Designing a nanobody against an arsenite-dependent repressor

The target is an arsenite-dependent repressor from Ferroplasma, possibly just one domain of it. The site is a largely helical surface with adjoining loops, mixing charged, polar and hydrophobic side chains.

Target sequence: MEKIRDVNIYKMLSDEIRLHIMKLLSEKDMPVSDIVNALNIEQPLISHKLKELRENGMTISRKSGKNIIYSISDTLLEDVLRVTENAGNKLDLACNCVECDNNDK

Starting nanobody: QVQLVESGGGLVQAGGSLRLSCAASGFTGPVVSMAWYRQAPGKEREWVAAIWLLIGLLRYADSVKGRFTISRDNAKNTVYLQMNSLKPEDTAVYYCNVVELRKDEGPRNYWGQGTQVTVSA

Predicted structure:
């Protein structure tokens, strides 16, 4: 049985590193070096996550001189990211995970 | 001008605790990551903990999980590192790192001057 396309979108976005990369790219197209500079993770792992995203149609890339520039493949995916962020914020109004780990006394 | 000022380092006996602070200011774009790194003498700088603000996730290096807690002040761009159950191998200069996302330039990394943490046996 072939996978349905929306299941694949959810599977891709459920990974914390892939989700972070997608949110960075929703702000600005960027080369892998910029993605690495924005994350606290080794470049081979980021490259692996980017390969997974591209193979599943979540990102596209273009050559610009010597650089390869990554972008979100479709603006509808930006809407998915926005809506799920809004839903998450609404569900999480009474809890702040940053505060749960912080210096509250 | 972006400024990062670390404080809270010092000398402590093994098993003790310290709380590091990093006051960050001067950003013109959104801050997307706040992190702590450390560098022991003769070693490369290594990542310790991070807040990924775009997804609201706290991350820790395996060597500090369960002992260190990263947090921030929501009203200010101040990040903290609570370090408990300190070990001599935690001895290092601790650096604050902040990533600003500039729409016109992409991500910019900023580093503090470092604060020394020394853990005696």
């Amino acid at each position: 049985m072939e996978k349905i396309r929306d299941v694949n979108i959810y599977k891709m976005l459920s990974d914390e590193i892939r989700l972070h990369i997608m949110k960075l790219l929703s702000e600005k197209d960027m080369p892998v070096s910029d993605i690495v500079n924005a994350l606290n993770i080794e470049q081979p792992l980021i490259s692996h996550k980017l390969k997974e995203l591209r193979e599943n149609g979540m990102t596209i890339s273009r050559k610009s001189g010597k650089n390869i520039i990554y972008s979100i493949s479709d603006t509808l995916l930006e809407d998915v990211l926005r809506v799920t962020e809004n839903a998450g914020n609404k569900l999480d109004l009474a809890c702040n995970c940053v505060e749960c780990d912080n210096n509250d006394k | 001008q972006v400024q990062l000022v670390e404080s809270g380092g010092g000398l402590v006996q093994a098993g003790g605790s310290l709380r590091l602070s990093c006051a960050a200011s001067g950003f013109t774009g959104p801050v997307v990551s706040m992190a702590w790194y450390r560098q022991a003498p003769g070693k490369e700088r290594e990542w310790v903990a991070a807040i990924w603000l775009l997804i609201g996730l706290l991350r820790y290096a395996d060597s500090v999980k369960g002992r260190f807690t990263i947090s921030r002040d929501n009203a200010k761009n101040t990040v903290y590192l609570q370090m408990n159950s300190l070990k001599p191998e935690d001895t290092a200069v601790y650096y604050c790192n902040v990533v600003e996302l500039r729409k016109d330039e992409g991500p910019r990394n900023y580093w503090g001057q470092g604060t020394q943490v020394t853990v005696s046996a």

Residues are numbered sequentially along each chain, not by an antibody scheme. All structures and binding effects here are computed, not observed.

At the start, the binder's CDR2 loop lies against the target between Glu16 and Leu24, CDR3 reaches from Glu27 to Ala38, and CDR1, CDR2 and framework residues meet at the target's Asn40. Each mutant is made from the running best and compared with it.

Carrying Ser33 to Asn in CDR1, Leu54 to Met in CDR2 and Pro107 to Val in CDR3, the first mutant is probably a stronger binder than the starting design. Asn33 keeps serine's hydrogen bond to the target's Asn40, and its longer amide side chain adds one to the Ala38 backbone. Met54, like leucine, rests against the target's His20, Lys23 and Leu24 and bonds to Lys23 through the backbone. Val107 still covers Asp34 and Ala38 but trades Met30 for Asn37. The added bond may help, though no mutation is tested alone. All three enter the running best.

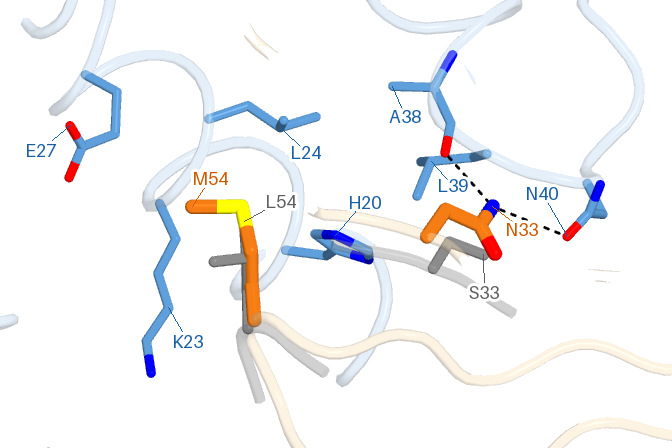
Leu54 to Met and Ser33 to Asn near the target's His20, Lys23, Ala38 and Asn40, with old side chains gray, new ones orange and target residues blue. Only one of the repeated predictions is pictured each time, with dashes for its possible hydrogen bonds; the discussion ignores those that don't recur across predictions.

For Trp52 to Phe in CDR2, with Leu101 to Tyr and Arg102 to His in CDR3, the prediction is much looser binding. In the running best, Trp52 spans the target's Ile17, His20, Leu39 and Ile41, Leu101 lies against Glu27, and Arg102 grazes Lys28. A smaller ring may cover that largely hydrophobic patch poorly, but the mutant cannot be placed reliably enough to check.

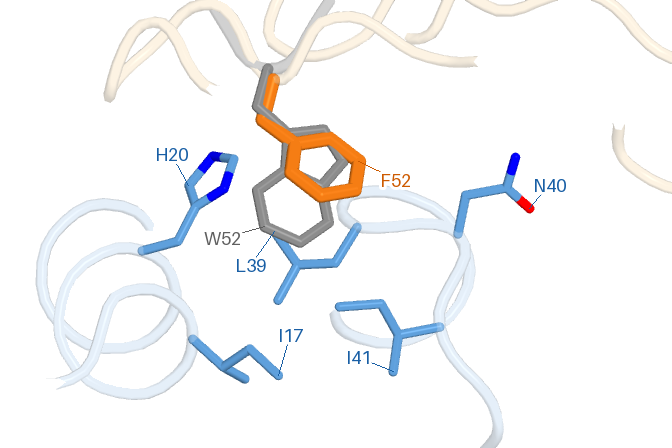
Trp52 to Phe near the target's Ile17, His20, Leu39 and Ile41.

Relative to the running best, Leu57 to Asn, Leu58 to His and Arg59 to Lys, all in CDR2, seem to strongly disfavor complex formation. The leucines lie against the target's Glu16 and Glu99, respectively, and Arg59 forms a salt bridge with Glu16. Lysine keeps the charge, while both leucines give way to polar groups. With the new arrangement uncertain, the cause remains open.

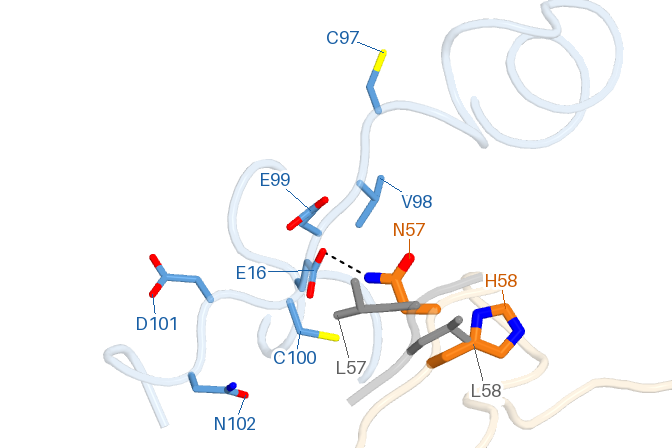
Leu57 to Asn and Leu58 to His near the target's Glu16 and Glu99.

With Val32 to Leu in CDR1, plus Glu105 to Asp and Gly106 to Ser in CDR3, the binder is expected to bind much worse. The original residues only brush the target: Val32 at His20, Glu105 at Lys28, and Gly106 at Lys28 and Asp34. No dependable complex emerges, and such light contacts do not explain the loss.

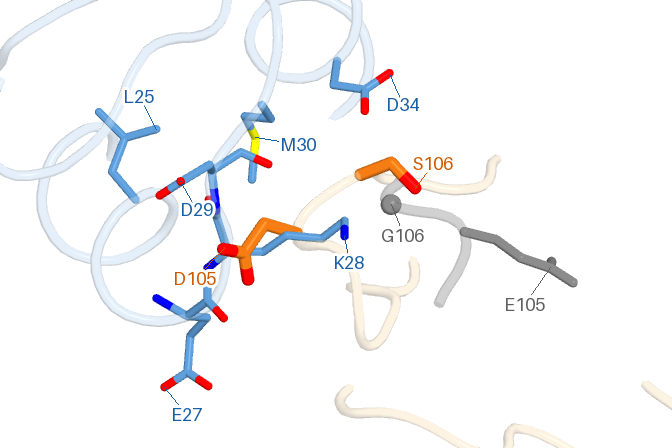
Glu105 to Asp and Gly106 to Ser, overlaid on the earlier pose near the target's Lys28 and Asp34.

Ala50 to Arg and Arg59 to Asn in CDR2, with Gly106 to Gln in CDR3, greatly weaken predicted binding. Arginine needs far more room than Ala50 takes beside the target's Asn40, and neutral Asn59 cannot keep the salt bridge to Glu16. Gln106 adds bulk near Lys28 and Asp34. Any of these could matter, since the mutant's position is unresolved.

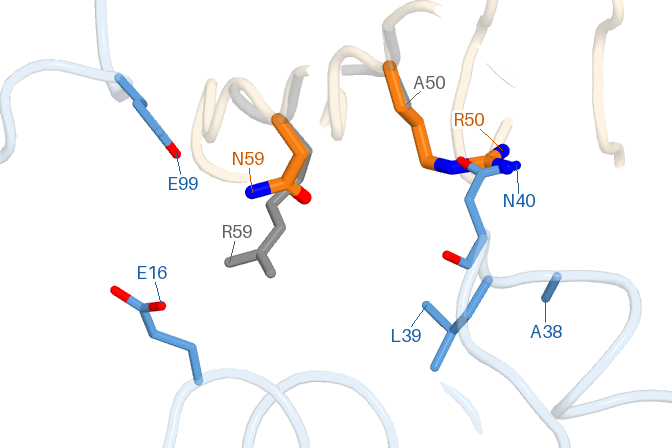
Arg59 to Asn and Ala50 to Arg, overlaid on the earlier pose near the target's Glu16 and Asn40.

Carrying Met54 to Gly and Leu57 to Ala in CDR2, the binder is probably far weaker than the running best. These mutations strip away hydrophobic material that covers the target's His20, Lys23, Leu24 and Glu16. Lost packing is a reasonable inference, although the new complex is too uncertain to confirm it.

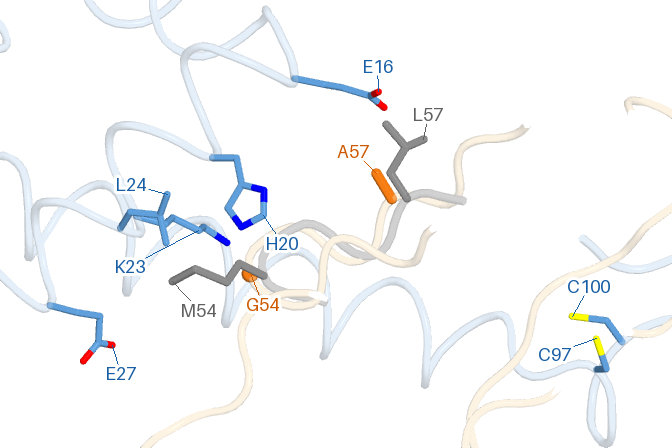
Met54 to Gly and Leu57 to Ala near the target's Glu16, His20, Lys23 and Leu24.

For Asn33 to Phe in CDR1, Met54 to Thr in CDR2 and Gly106 to Lys in CDR3, binding is likely much looser. Phenylalanine cannot supply Asn33's hydrogen bonds to the target's Ala38 and Asn40, threonine has less reach toward His20, Lys23 and Leu24, and lysine brings charge near Lys28 and Asp34. No reliable placement is found to tell these effects apart.

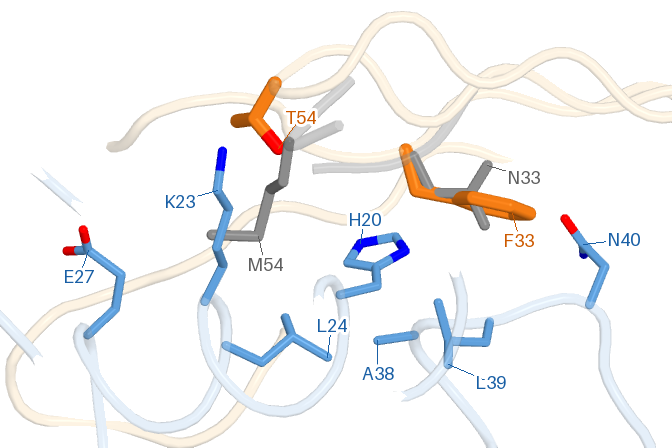
Met54 to Thr and Asn33 to Phe, overlaid on the earlier pose near the target's His20, Leu24, Ala38 and Asn40.

Relative to the running best, Glu105 to Ala and Gly106 to Pro in CDR3 seem to favor complex formation. Where Glu105 only grazes the target's Lys28, Ala105 makes a backbone hydrogen bond to it. Pro106 touches as lightly as glycine, but the binder's Arg102 and Val107 gain backbone bonds to Lys28 and Asp34, respectively. Proline restricts backbone motion, so the pair may hold the loop in a shape suited to these bonds. Both mutations are carried forward.

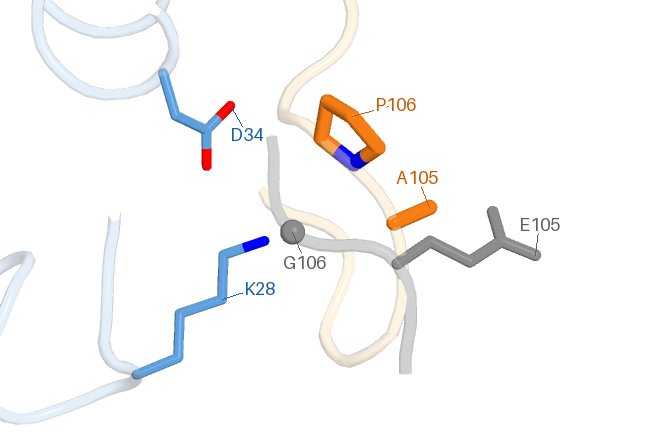
Gly106 to Pro and Glu105 to Ala near the target's Lys28 and Asp34.

With Leu57 to Asp alone in CDR2, the binder is predicted to bind much worse. Leucine lies against the target's Glu16, whereas aspartate puts a second negative charge close to it. Repulsion, together with lost nonpolar contact, is the likely reason.

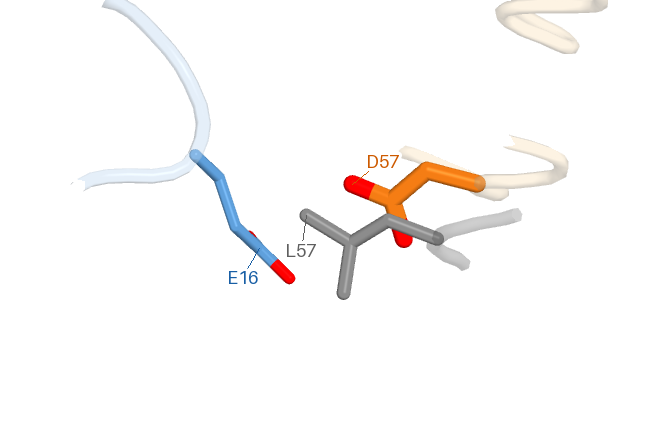
Leu57 to Asp beside the target's Glu16.

Gly56 to Ile in CDR2 and Pro106 to Val in CDR3 sharply weaken modelled binding. Gly56 has no lasting target contact, Pro106 only skims the target's Lys28 and Asp34, and the mutant cannot be placed with confidence. Contacts say little here. Glycine and proline both have unusual backbone preferences, so loop shape may be what suffers.

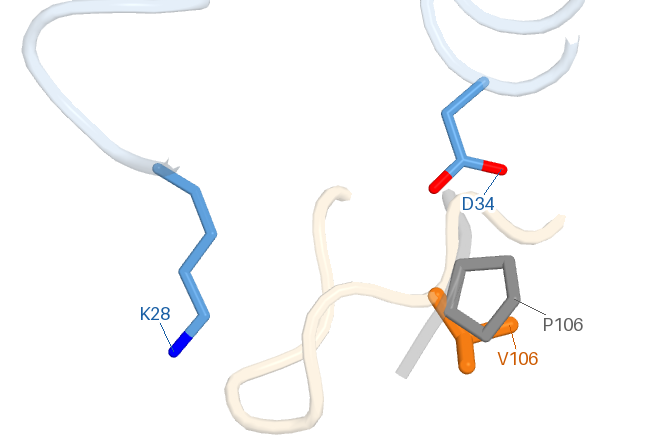
Pro106 to Val near the target's Lys28 and Asp34.

Carrying Leu57 to Trp and Leu58 to Met in CDR2, with Arg102 to Asp in CDR3, the binder is probably much weaker. Trp57 keeps contact with the target's Glu16 and adds Asn102, while position 58 shifts its faint contact from Asn102 to Asp101 and Asn103. The binder's Asp102 retains the backbone bond to Lys28. However, Val107 loses its bond to the target's Asp34 and its packing against Asn37 and Ala38, which may outweigh the added contact.

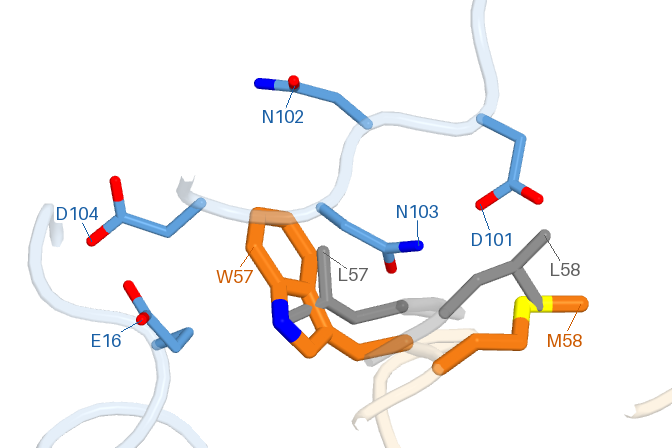
Leu57 to Trp and Leu58 to Met near the target's Glu16, Asp101, Asn102 and Asn103.

For Met54 to Glu alone in CDR2, the prediction is far looser binding, with no trustworthy arrangement of the complex. Methionine covers the target's His20, Lys23 and Leu24. Glutamate might look like a partner for that lysine, but the position appears to need a sizeable nonpolar group, consistent with the earlier glycine and threonine mutants.

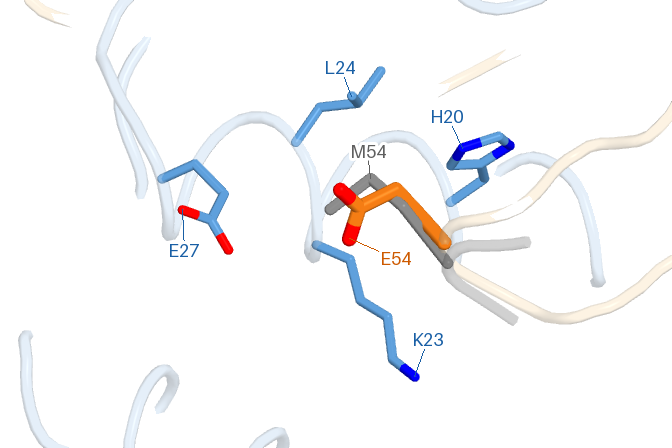
Met54 to Glu near the target's His20, Lys23, Leu24 and Glu27.

Relative to the running best, Pro30 to Lys in CDR1 seems to favor complex formation. Proline makes no persistent contact, whereas the long, positive lysine reaches the target's Glu27 and forms a salt bridge. The mutation stands alone, so it earns the credit, probably through this charge pair. Lys30 joins the running best.

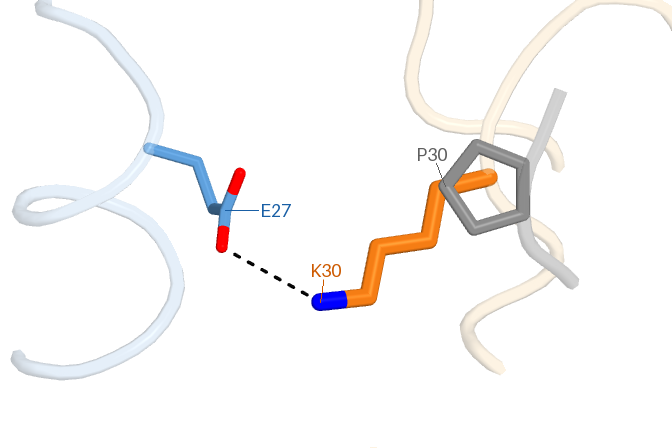
Pro30 to Lys beside the target's Glu27.

With Ile55 to Val and Leu58 to Met in CDR2, the binder is expected to bind worse. Ile55 touches the target's Glu16, Leu19, His20 and Lys23, while valine, one carbon smaller, keeps only Leu19 and His20. Met58 loses leucine's faint contact with Cys100 and Asp101. The binder's Tyr37 gains a hydrogen bond to the target's Asn40, but Asn97 and Asn109 lose theirs, and Asn109 also releases the Asn37 backbone. Both thinner packing and lost bonds may contribute.

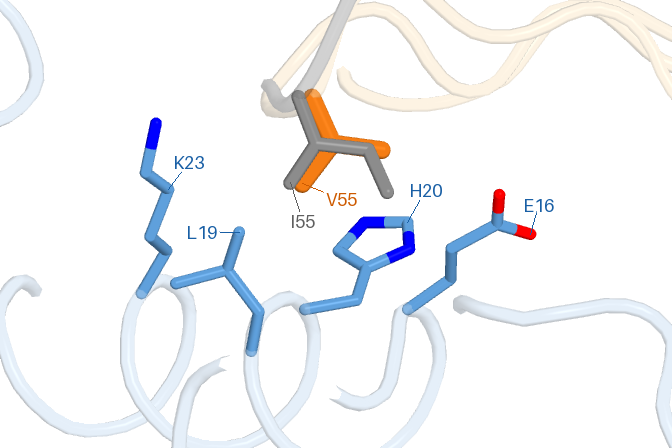
Ile55 to Val near the target's Glu16, Leu19, His20 and Lys23.

Leu57 to Gln in CDR2 and Val107 to Ile in CDR3 weaken predicted binding. Gln57 stays against the target's Glu16 and adds a hydrogen bond to it. Ile107 touches Met30 and Asp34 but gives up valine's contacts with Asn37 and Ala38 and its backbone bond to Asp34, suggesting a poorer fit. The binder's Trp52 also leaves Glu16. Around the target's Asn40, bonds from Tyr37 and Trp52 and packing from Trp47 replace the bonds from Asn97 and Asn109.

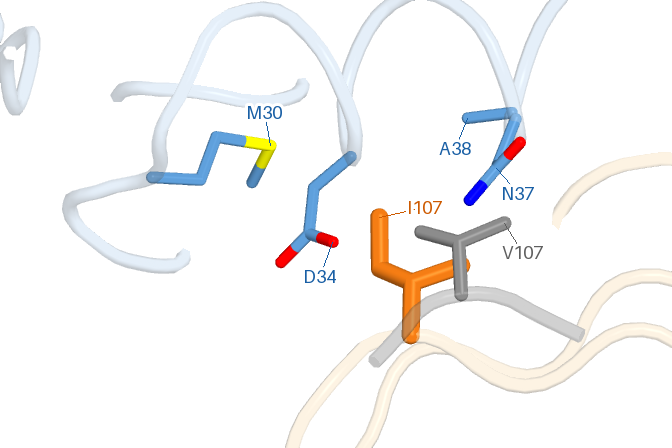
Val107 to Ile near the target's Met30, Asp34, Asn37 and Ala38.

Carrying Trp52 to Phe in CDR2 and Val107 to Met in CDR3, the binder is probably far weaker, and it shifts on the target. Tryptophan covers the target's Glu16, Ile17, His20, Leu39 and Ile41, while phenylalanine keeps only His20. Met107 gains Met30 but loses Asn37 and the backbone bond to Asp34, and Tyr37 replaces Asn109 in bonding to the target's Asn40. Both Phe52 mutants fare badly, hinting that the larger ring matters, though neither isolates it.

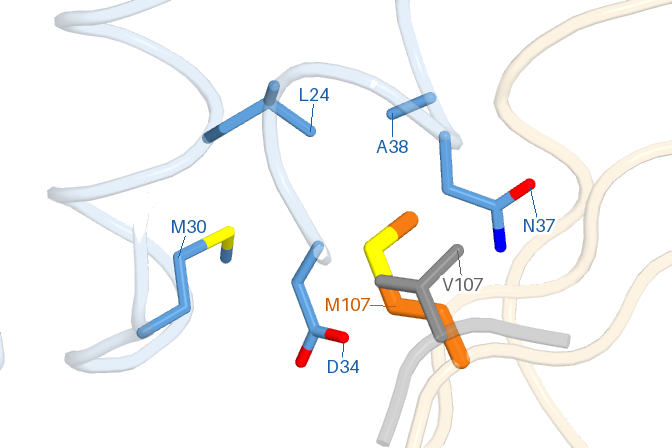
Val107 to Met near the target's Met30, Asp34, Asn37 and Ala38.

For Asn33 to Leu in CDR1 and Ala105 to Val in CDR3, binding is likely much looser. Leu33 lies against the target's Leu39 but cannot make asparagine's hydrogen bond to the Ala38 backbone, and the binder's Trp52 loses Leu39. Val105 keeps the backbone bond to Lys28, while Tyr37 again replaces Asn109 at the target's Asn40. The contacts point toward position 33, without proving it.

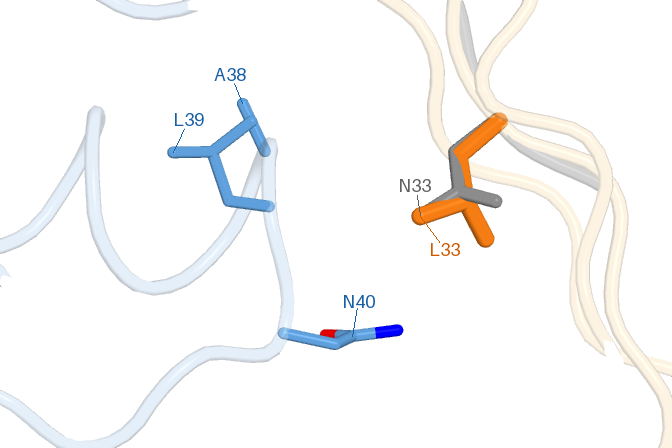
Asn33 to Leu near the target's Ala38, Leu39 and Asn40.

The best design overall carries Pro30 to Lys, Ser33 to Asn, Leu54 to Met, Glu105 to Ala, Gly106 to Pro and Pro107 to Val. It is predicted to bind far better than the starting nanobody, with moderate confidence in the modelled interface.

Final sequence: QVQLVESGGGLVQAGGSLRLSCAASGFTGKVVNMAWYRQAPGKEREWVAAIWLMIGLLRYADSVKGRFTISRDNAKNTVYLQMNSLKPEDTAVYYCNVVELRKDAPVRNYWGQGTQVTVSA

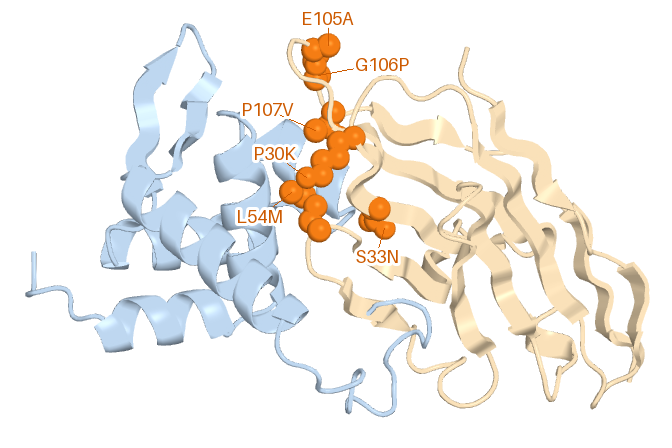
The whole final complex, with the target pale blue, the binder pale orange and side chains that differ from the start as orange spheres.

Against this target, the predictions favor a hydrophobic CDR2: a broad tryptophan at 52 over the target's Ile17, His20, Leu39 and Ile41, a long nonpolar residue at 54 by Lys23 and Leu24, isoleucine at 55 by Leu19, and leucine at 57 against Glu16. Around it, they favor a positive Lys30 facing the target's Glu27, a hydrogen-bonding Asn33 at the Ala38 backbone, and Asn97 and Asn109 bonded to Asn40. In CDR3, Val99 and Leu101 supply packing, while Ala105, Pro106 and a compact Val107 accompany backbone bonds to the target's Lys28 and Asp34.

The clearest things to avoid are negative charges at binder positions 54 and 57, each tested alone. On the weaker evidence of combined mutations, the predictions also disfavor shrinking 52, 54 or 55, making 33 hydrophobic, enlarging 107, or replacing the glycine at 56 or the proline at 106.